# Side-chain swaps in a minibinder against a UspA domain protein

The surface this binder covers is mostly helical, with greasy and aromatic side chains set among charged ones and loops along its edges. It belongs to a UspA domain-containing protein from Archaeoglobales.

Target sequence: MKVLVPLDFSKEAEKALEFAKKHGWSVIVLHVLEESMLEKVYPWFSKPGMDFKKFVEERLREVEKELEKYDAEKRIVKTGKCWKAIIETAEEEGVDMIVMTERGSGAVEMQEFVLGSCAEKVARHAKKPVLIVR

Starting binder, an 85-residue minibinder: QSNVFFREMLQLFKLMFREFIKEFQKSGGGHSPERKKEAREFKEMFEEFMEIIEEDDEDIVFDDDDDDDEELIEMFELLKKIVRQ

Predicted complex (target, then binder):
């Protein structure tokens, strides 16, 4: 069994990874820098001499390094709409299933109002099986 | 309680601040009025950003146990020191 586990570094999202590992599945982890977040921060980087693209690229490199702490077959970082990036990656990597949580922890209570959108859209639009870990 | 969305926004803000400090150190900071003005502008930007987060009814709590939160706290304290000089 080969699965895709989207991660946001919250303790809640890590539950999905722990579940997949407990079952001995081959895991590909994915982190998505959400484009709506990037759009919201952009105004602070619009001053002359600022290169927003450079900072986003540096953040992607940091995330790649942070993902090294996870025991996974493959580690992928993308920008874009959360649900689209997840579905596209699942198809590109040929996974059998997407394994994710309904909500995150830490900033999770806020994610509970926002993350429900990502998980809901993945469940609605994915052609692969989707497992929601509680 | 922290919010993953706003925490990721803070990570990008951290990168911008690191670049500011690096440039501040290269140009010899110290008693420069221009550098103090830049530090004040960064401090005000950070404060405005935090106010926007709080106004969106987001419960963001900085946790000393989180290395990312500790760095943000230290950055803000450093900005306050620079402005006070």

The binder's first helix lies along the target's Met37, Phe55 and Arg59, while its second reaches the target's Trp44. Every structure and outcome here is a computer prediction, not a measurement. Each step makes one or more swaps in the best design so far.

## F5Y and E19F

Do F5Y and E19F leave predicted binding unchanged?

No, it goes up. In the first helix, Glu19 touched only the target's Phe55, whereas Phe19 also lies against Lys54 and Glu58. Tyr5 keeps the target's Met37 but lets go of Ser36 and Lys40, and the binder shifts. A ring covering Phe55 and the carbon stems of its charged neighbours is a plausible source of the gain, though neither swap is tested alone. Both carry forward.

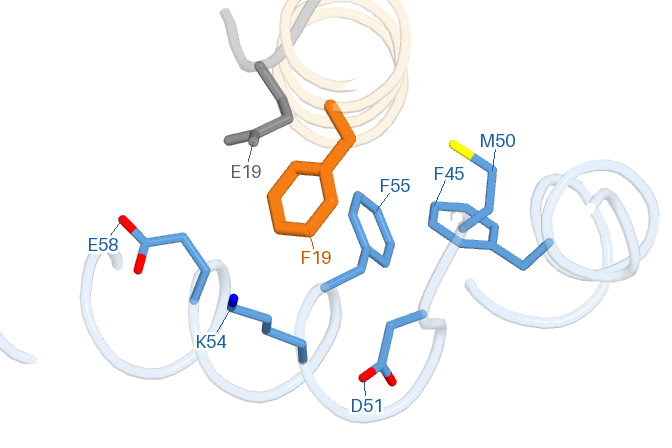
E19F near the target's Lys54, Phe55 and Glu58, with the old side chain gray, the new one orange and target residues blue. Only one of the repeated predictions is pictured each time, with dashes for its possible hydrogen bonds; the description keeps to bonds found in a majority of the models.

## M9L and F19M

How is the M9L, F19M variant expected to bind, compared with the best design so far?

About as tightly. Leu9 retains the target's Met37 but not Lys40, and Met19 retains Phe55 but not Lys54 or Glu58. Both remain greasy, which may preserve the packing that matters most. Neither swap is kept.

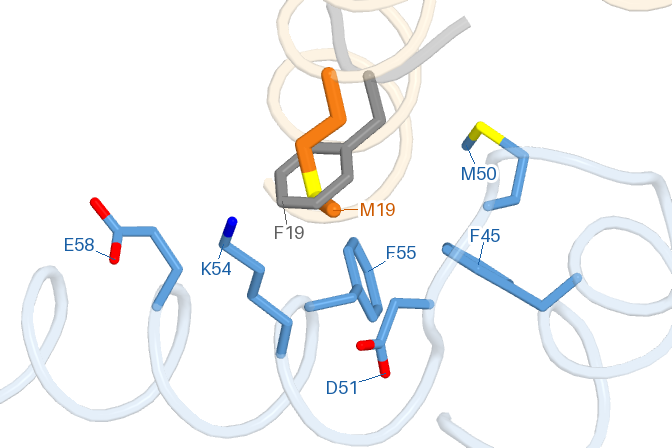
F19M beside the target's Lys54, Phe55 and Glu58.

## S2M, M16A and F42L

With S2M, M16A and F42L, would the modelled complex be more or less stable?

About equally stable. Met2, near the chain's start, finds no lasting partner, and Leu42 in the second helix loses the target's Trp44. Ala16 trades the target's Val41 for Phe55 while keeping Trp44 and Phe45. The binder's Phe13 and Phe20 now reach Trp44, perhaps making up for the smaller side chains. The swaps are dropped.

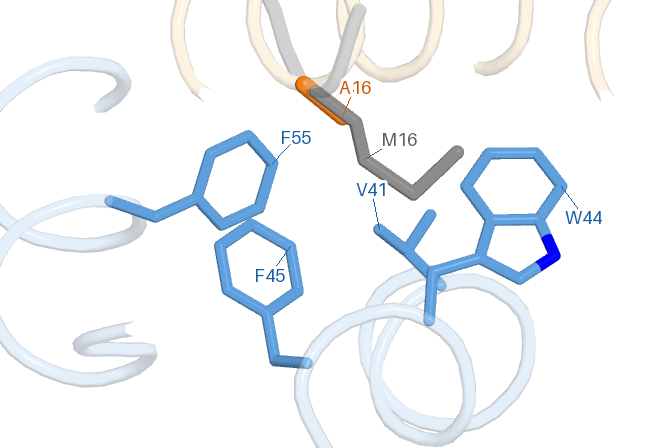
M16A among the target's Val41, Trp44, Phe45 and Phe55.

## M9F, F13I and M45E

Does predicted binding get worse or better with M9F, F13I and M45E?

Worse, most likely. Phe9 exchanges the target's Met37 for Val41, Ile13 only grazes the Val41 that Phe13 rested on, and Glu45 gives up Met45's contact with the target's Trp44. Disturbed packing or a new charge near greasy surface could be responsible, but the swaps cannot be separated. None stays.

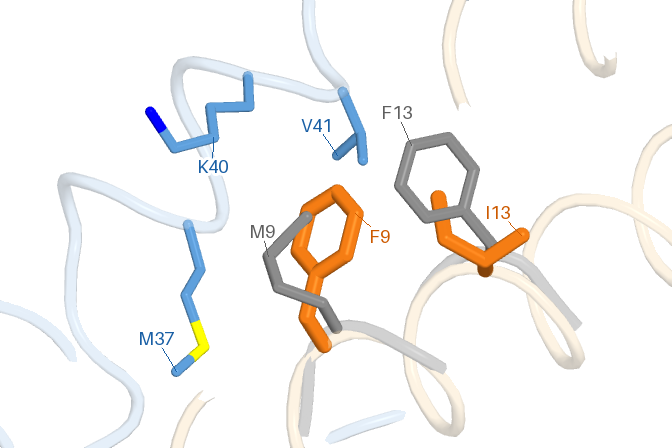
M9F and F13I near the target's Met37, Lys40 and Val41.

## E23H

Does E23H leave computed binding unchanged?

Yes, essentially. Glu23 lies against Gly49 in a target loop, and His23 touches neighbouring Met50 instead. This edge of the interface seems to accept an acid or a polar ring equally well. Glu23 remains.

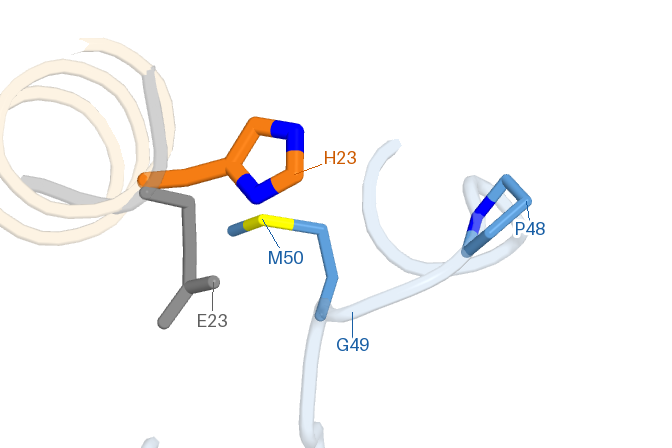
E23H by the target's Pro48, Gly49 and Met50.

## S2M and F42M

How does the S2M, F42M variant's predicted binding compare with that of the best design so far?

It is much the same. Ser2 only brushed the target's Ser105, while Met2 rests on Val108, an outlying contact with no evident benefit. Met42 meets the target's Trp44 as Phe42 did, suggesting that a ring is unnecessary there. The pair is set aside.

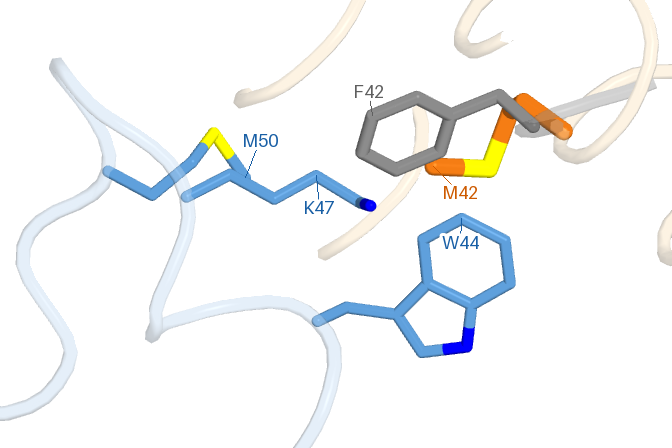
F42M near the target's Trp44, Lys47 and Met50.

## S2M and M16A

If S2M and M16A went in together, would the predicted complex be more or less stable?

About equally stable. Met2 has no consistent partner. Ala16 keeps only the target's Phe45, losing Val41 and Trp44, but the binder's Phe20 picks up Trp44. A neighbour again appears to compensate for the shorter side chain. Neither swap is adopted.

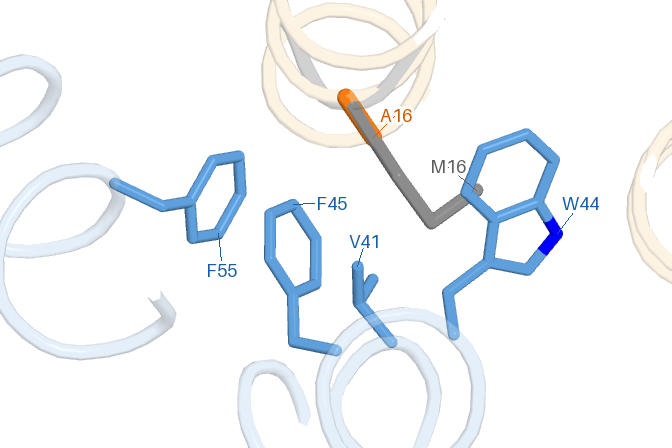
M16A facing the target's Val41, Trp44 and Phe45.

## L12I, L15D and E23L

Are L12I, L15D and E23L expected to make binding worse or better?

Worse, most likely. Ile12 gains the target's Val41 but loses Leu38 and Arg59, and Leu23 moves from Gly49 to Met50. Asp15 puts a charge against the target's Phe55, gives up Leu15's contact with Glu58 and forms a salt bridge with Arg59.

The binder shifts, and its salt bridges from Glu8 to the target's Arg59 and from Arg18 to the target's Glu62 break. The new charge pair may simply displace a useful old one, although no single swap can be blamed. All are discarded.

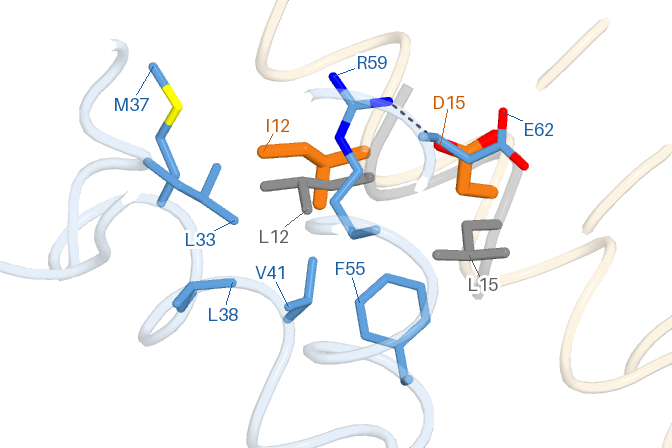
L12I and L15D near the target's Leu38, Phe55 and Arg59.

## E41D

Does E41D leave modelled binding unchanged?

Yes, more or less. The shorter acid in the second helix keeps the salt bridge to the target's Lys47 but no longer reaches Trp44, so that contact appears to add little. Glu41 stays.

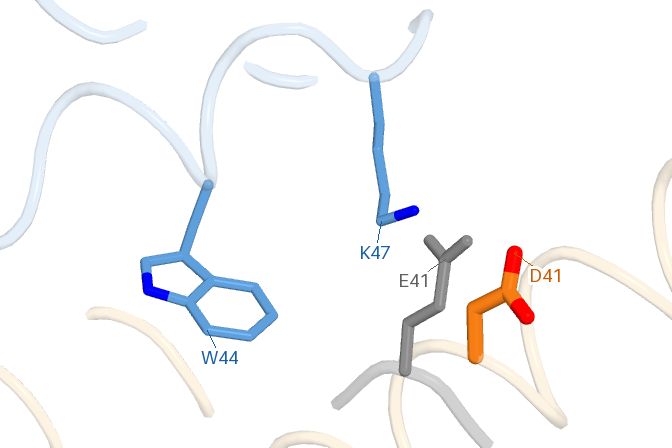
E41D beside the target's Trp44 and Lys47.

## M16A, E38L and F42M

How is the M16A, E38L, F42M variant predicted to bind, relative to the best design so far?

More tightly. Ala16 keeps the target's Trp44 and Phe45 and releases Val41. In the second helix, Glu38 grazed the target's Pro48 and Phe42 touched Trp44, but neither replacement holds a steady contact. Meanwhile the binder's Leu12, Phe13 and Phe20 gain the target's Val41, Trp44 and Met50, respectively.

The benefit may come from this repacking. M16A and F42M each appeared in neutral variants, but that does not single out E38L, since the combination could matter. All three carry forward.

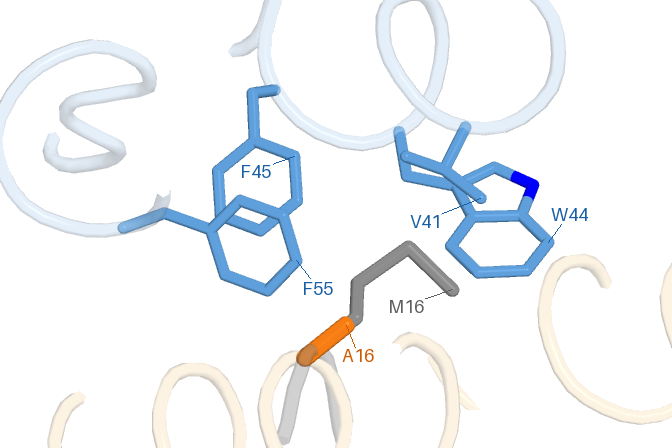
M16A against the target's Trp44 and Phe45, with Val41 nearby.

## S2Y and F19R

Would S2Y and F19R make the computed complex more or less stable?

Less stable. Position 2 stays clear of the target before and after. Phe19 by now covers the target's Phe45, Met50, Lys54, Phe55 and Glu58, whereas Arg19 keeps only Phe55 and a salt bridge to Glu58. The charge pair probably cannot repay the lost packing, which fits the earlier results with Glu and Met here. Both swaps are dropped.

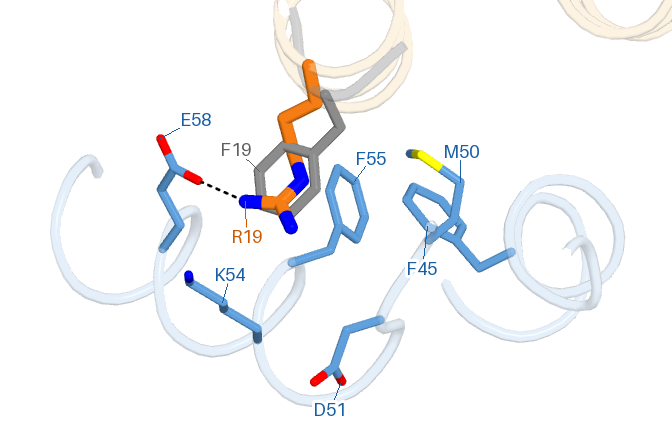
F19R among the target's Phe45, Met50, Phe55 and Glu58.

## E8V, F20W and E41V

Does predicted binding get worse or better with E8V, F20W and E41V?

Far worse, most likely. The variant cannot be placed reliably on the target, so its contacts are unknown. Before, Glu8 touched the target's Met37 and paired with Arg59, Phe20 lay on Lys47 and Met50, and Glu41 touched Lys47. Removing acids beside positive residues could hurt, as could the bulkier tryptophan. None is kept.

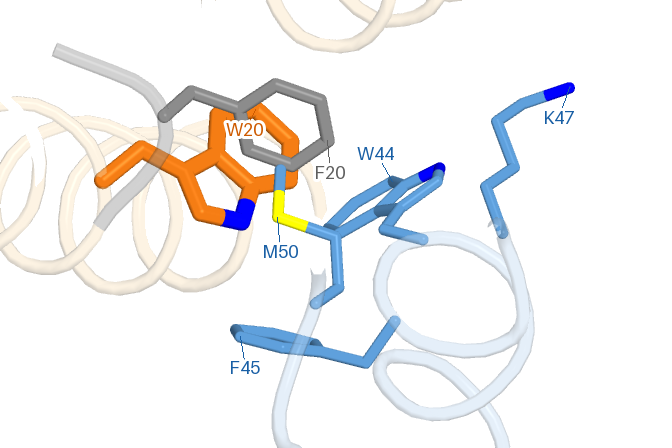
F20W near the target's Trp44, Lys47 and Met50.

## S2Y and E8K

Do S2Y and E8K leave expected binding unchanged?

No, it falls sharply, and no trustworthy placement emerges. Ser2 had no lasting target contact, while Lys8 replaces the partner of the target's Arg59 with a like charge. S2Y also appeared in a milder loss, so suspicion falls on Glu8, which both steep drops remove, though it is never changed alone. The pair is discarded.

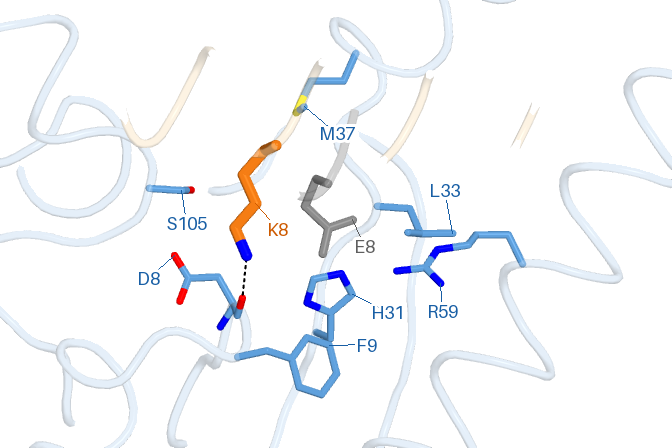
E8K near the target's Leu33, Met37 and Arg59.

## Q1S

How does the Q1S variant bind in the prediction, compared with the best design so far?

About the same. Neither Gln nor Ser at the binder's tip stays in touch with the target, so there is little to gain or lose. Gln1 remains.

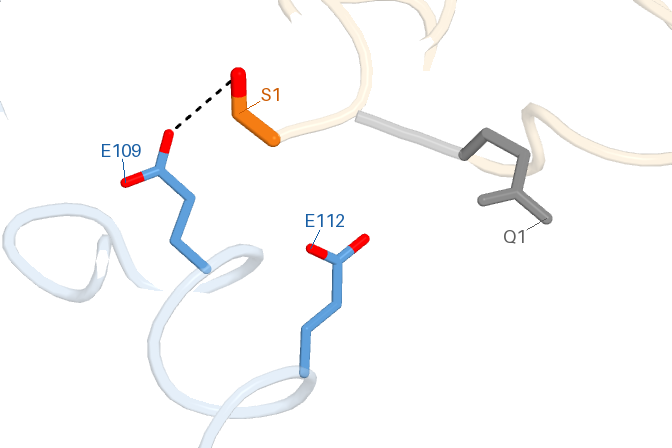
Q1S with the target's Glu109 and Glu112, the old binder overlaid on the new pose.

## L12Y and M45L

With L12Y and M45L, would the modelled complex be more or less stable?

Less stable. Tyr12 touches the same target residues as Leu12 (Met37, Leu38, Val41, Phe55 and Arg59), and Leu45 still meets Trp44. Elsewhere, the binder's Phe19 loses the target's Phe45, and its Glu48 loses a hydrogen bond to Trp44, though other contacts form. Tyrosine may be too bulky or polar for this spot, but the contacts do not settle the cause. Neither swap stays.

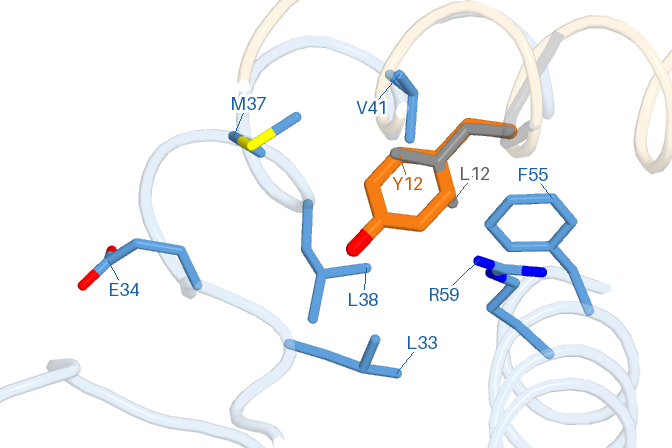
L12Y among the target's Met37, Leu38, Val41, Phe55 and Arg59.

## Q1K and L12M

Is binding predicted to get worse or better with Q1K and L12M?

Most likely neither. Lys1, like Gln1, stays off the target. Met12 keeps the target's Met37, Leu38, Val41 and Phe55 and trades Arg59 for Leu33. Its flexible, greasy chain seems to fit much as leucine does. The best design so far stands.

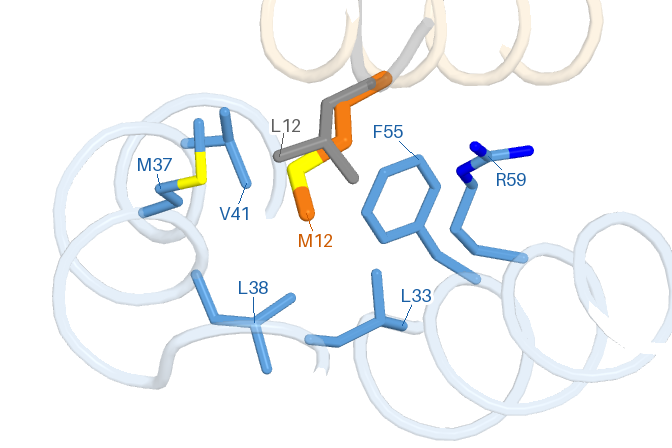
L12M among the target's Leu33, Met37, Leu38 and Phe55.

## M45G

Does M45G leave predicted binding unchanged?

No, it goes up. Met45 rested on the target's Trp44, which Gly45 hardly reaches. The binder shifts: its Leu12 trades the target's Val41 for Leu33, its Phe13 gains Val41 and its Glu23 gains Gly49, while contacts with the target's Glu62 and Lys47 loosen.

Glycine usually destabilizes a helix, yet this lone swap helps. Removing bulk may let the binder seat better, a freedom that neither Glu nor Leu would give. M45G carries forward.

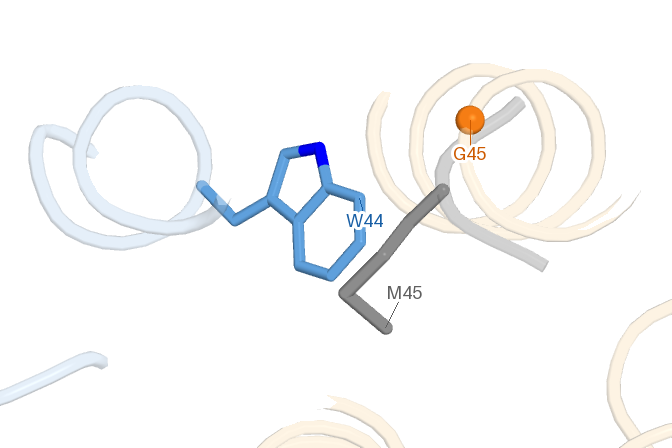
M45G beside the target's Trp44, with the old binder superimposed on the new pose.

## F13H and D59L

How is the F13H, D59L variant expected to bind, compared with the best design so far?

More tightly. His13 keeps a ring against the target's Trp44 but drops Phe13's contact with Val41. Position 59, in a binder loop, has no steady target contact as Asp or Leu. The binder's Lys37 no longer sits close to the target's Lys47, which may ease repulsion, but the contacts do not show which swap helps. Both are kept.

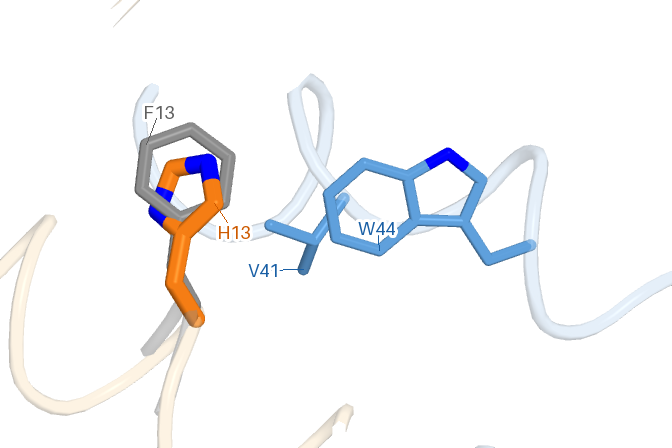
F13H near the target's Val41 and Trp44.

## What this target wants

The best design overall carries F5Y, F13H, M16A, E19F, E38L, F42M, M45G and D59L. It is predicted to bind far better than the start, with a confidently modelled interface.

Final binder: QSNVYFREMLQLHKLAFRFFIKEFQKSGGGHSPERKKLAREMKEGFEEFMEIIEEDDELIVFDDDDDDDEELIEMFELLKKIVRQ

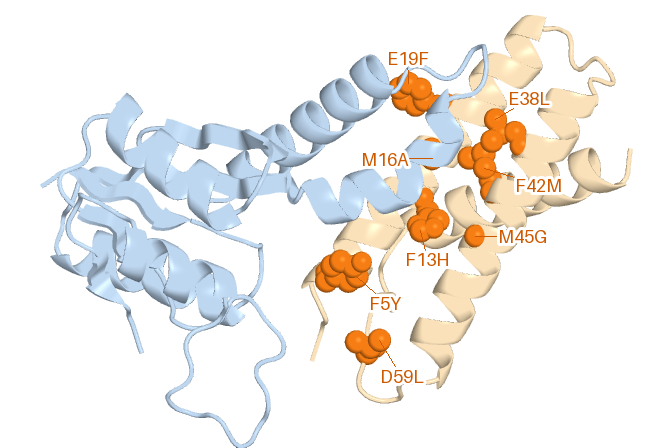
The final complex, with the target pale blue, the binder pale orange and side chains that differ from the start as orange spheres.

The predictions favor a greasy stripe along the binder's first helix. Position 12 suits Leu or Met against the target's Met37, Leu38 and Phe55. Leu15 covers the target's Phe55, and position 19 suits Phe, with Met tolerated, over the same ring. Beside this stripe, the favored designs keep Glu8 paired with the target's Arg59 and Arg18 with the target's Glu62.

Around the target's Trp44, the predictions favor a ring at binder position 13, Ala at 16 and Gly at 45. The binder's Leu38 and Met42 also touch Trp44 in the final model. Positions 1 and 2 offer little.

They disfavor removing or reversing the charge of Glu8, placing charges at binder positions 15 or 19, and putting Ile or Tyr at 12, although each of these warnings comes from swaps made in combination.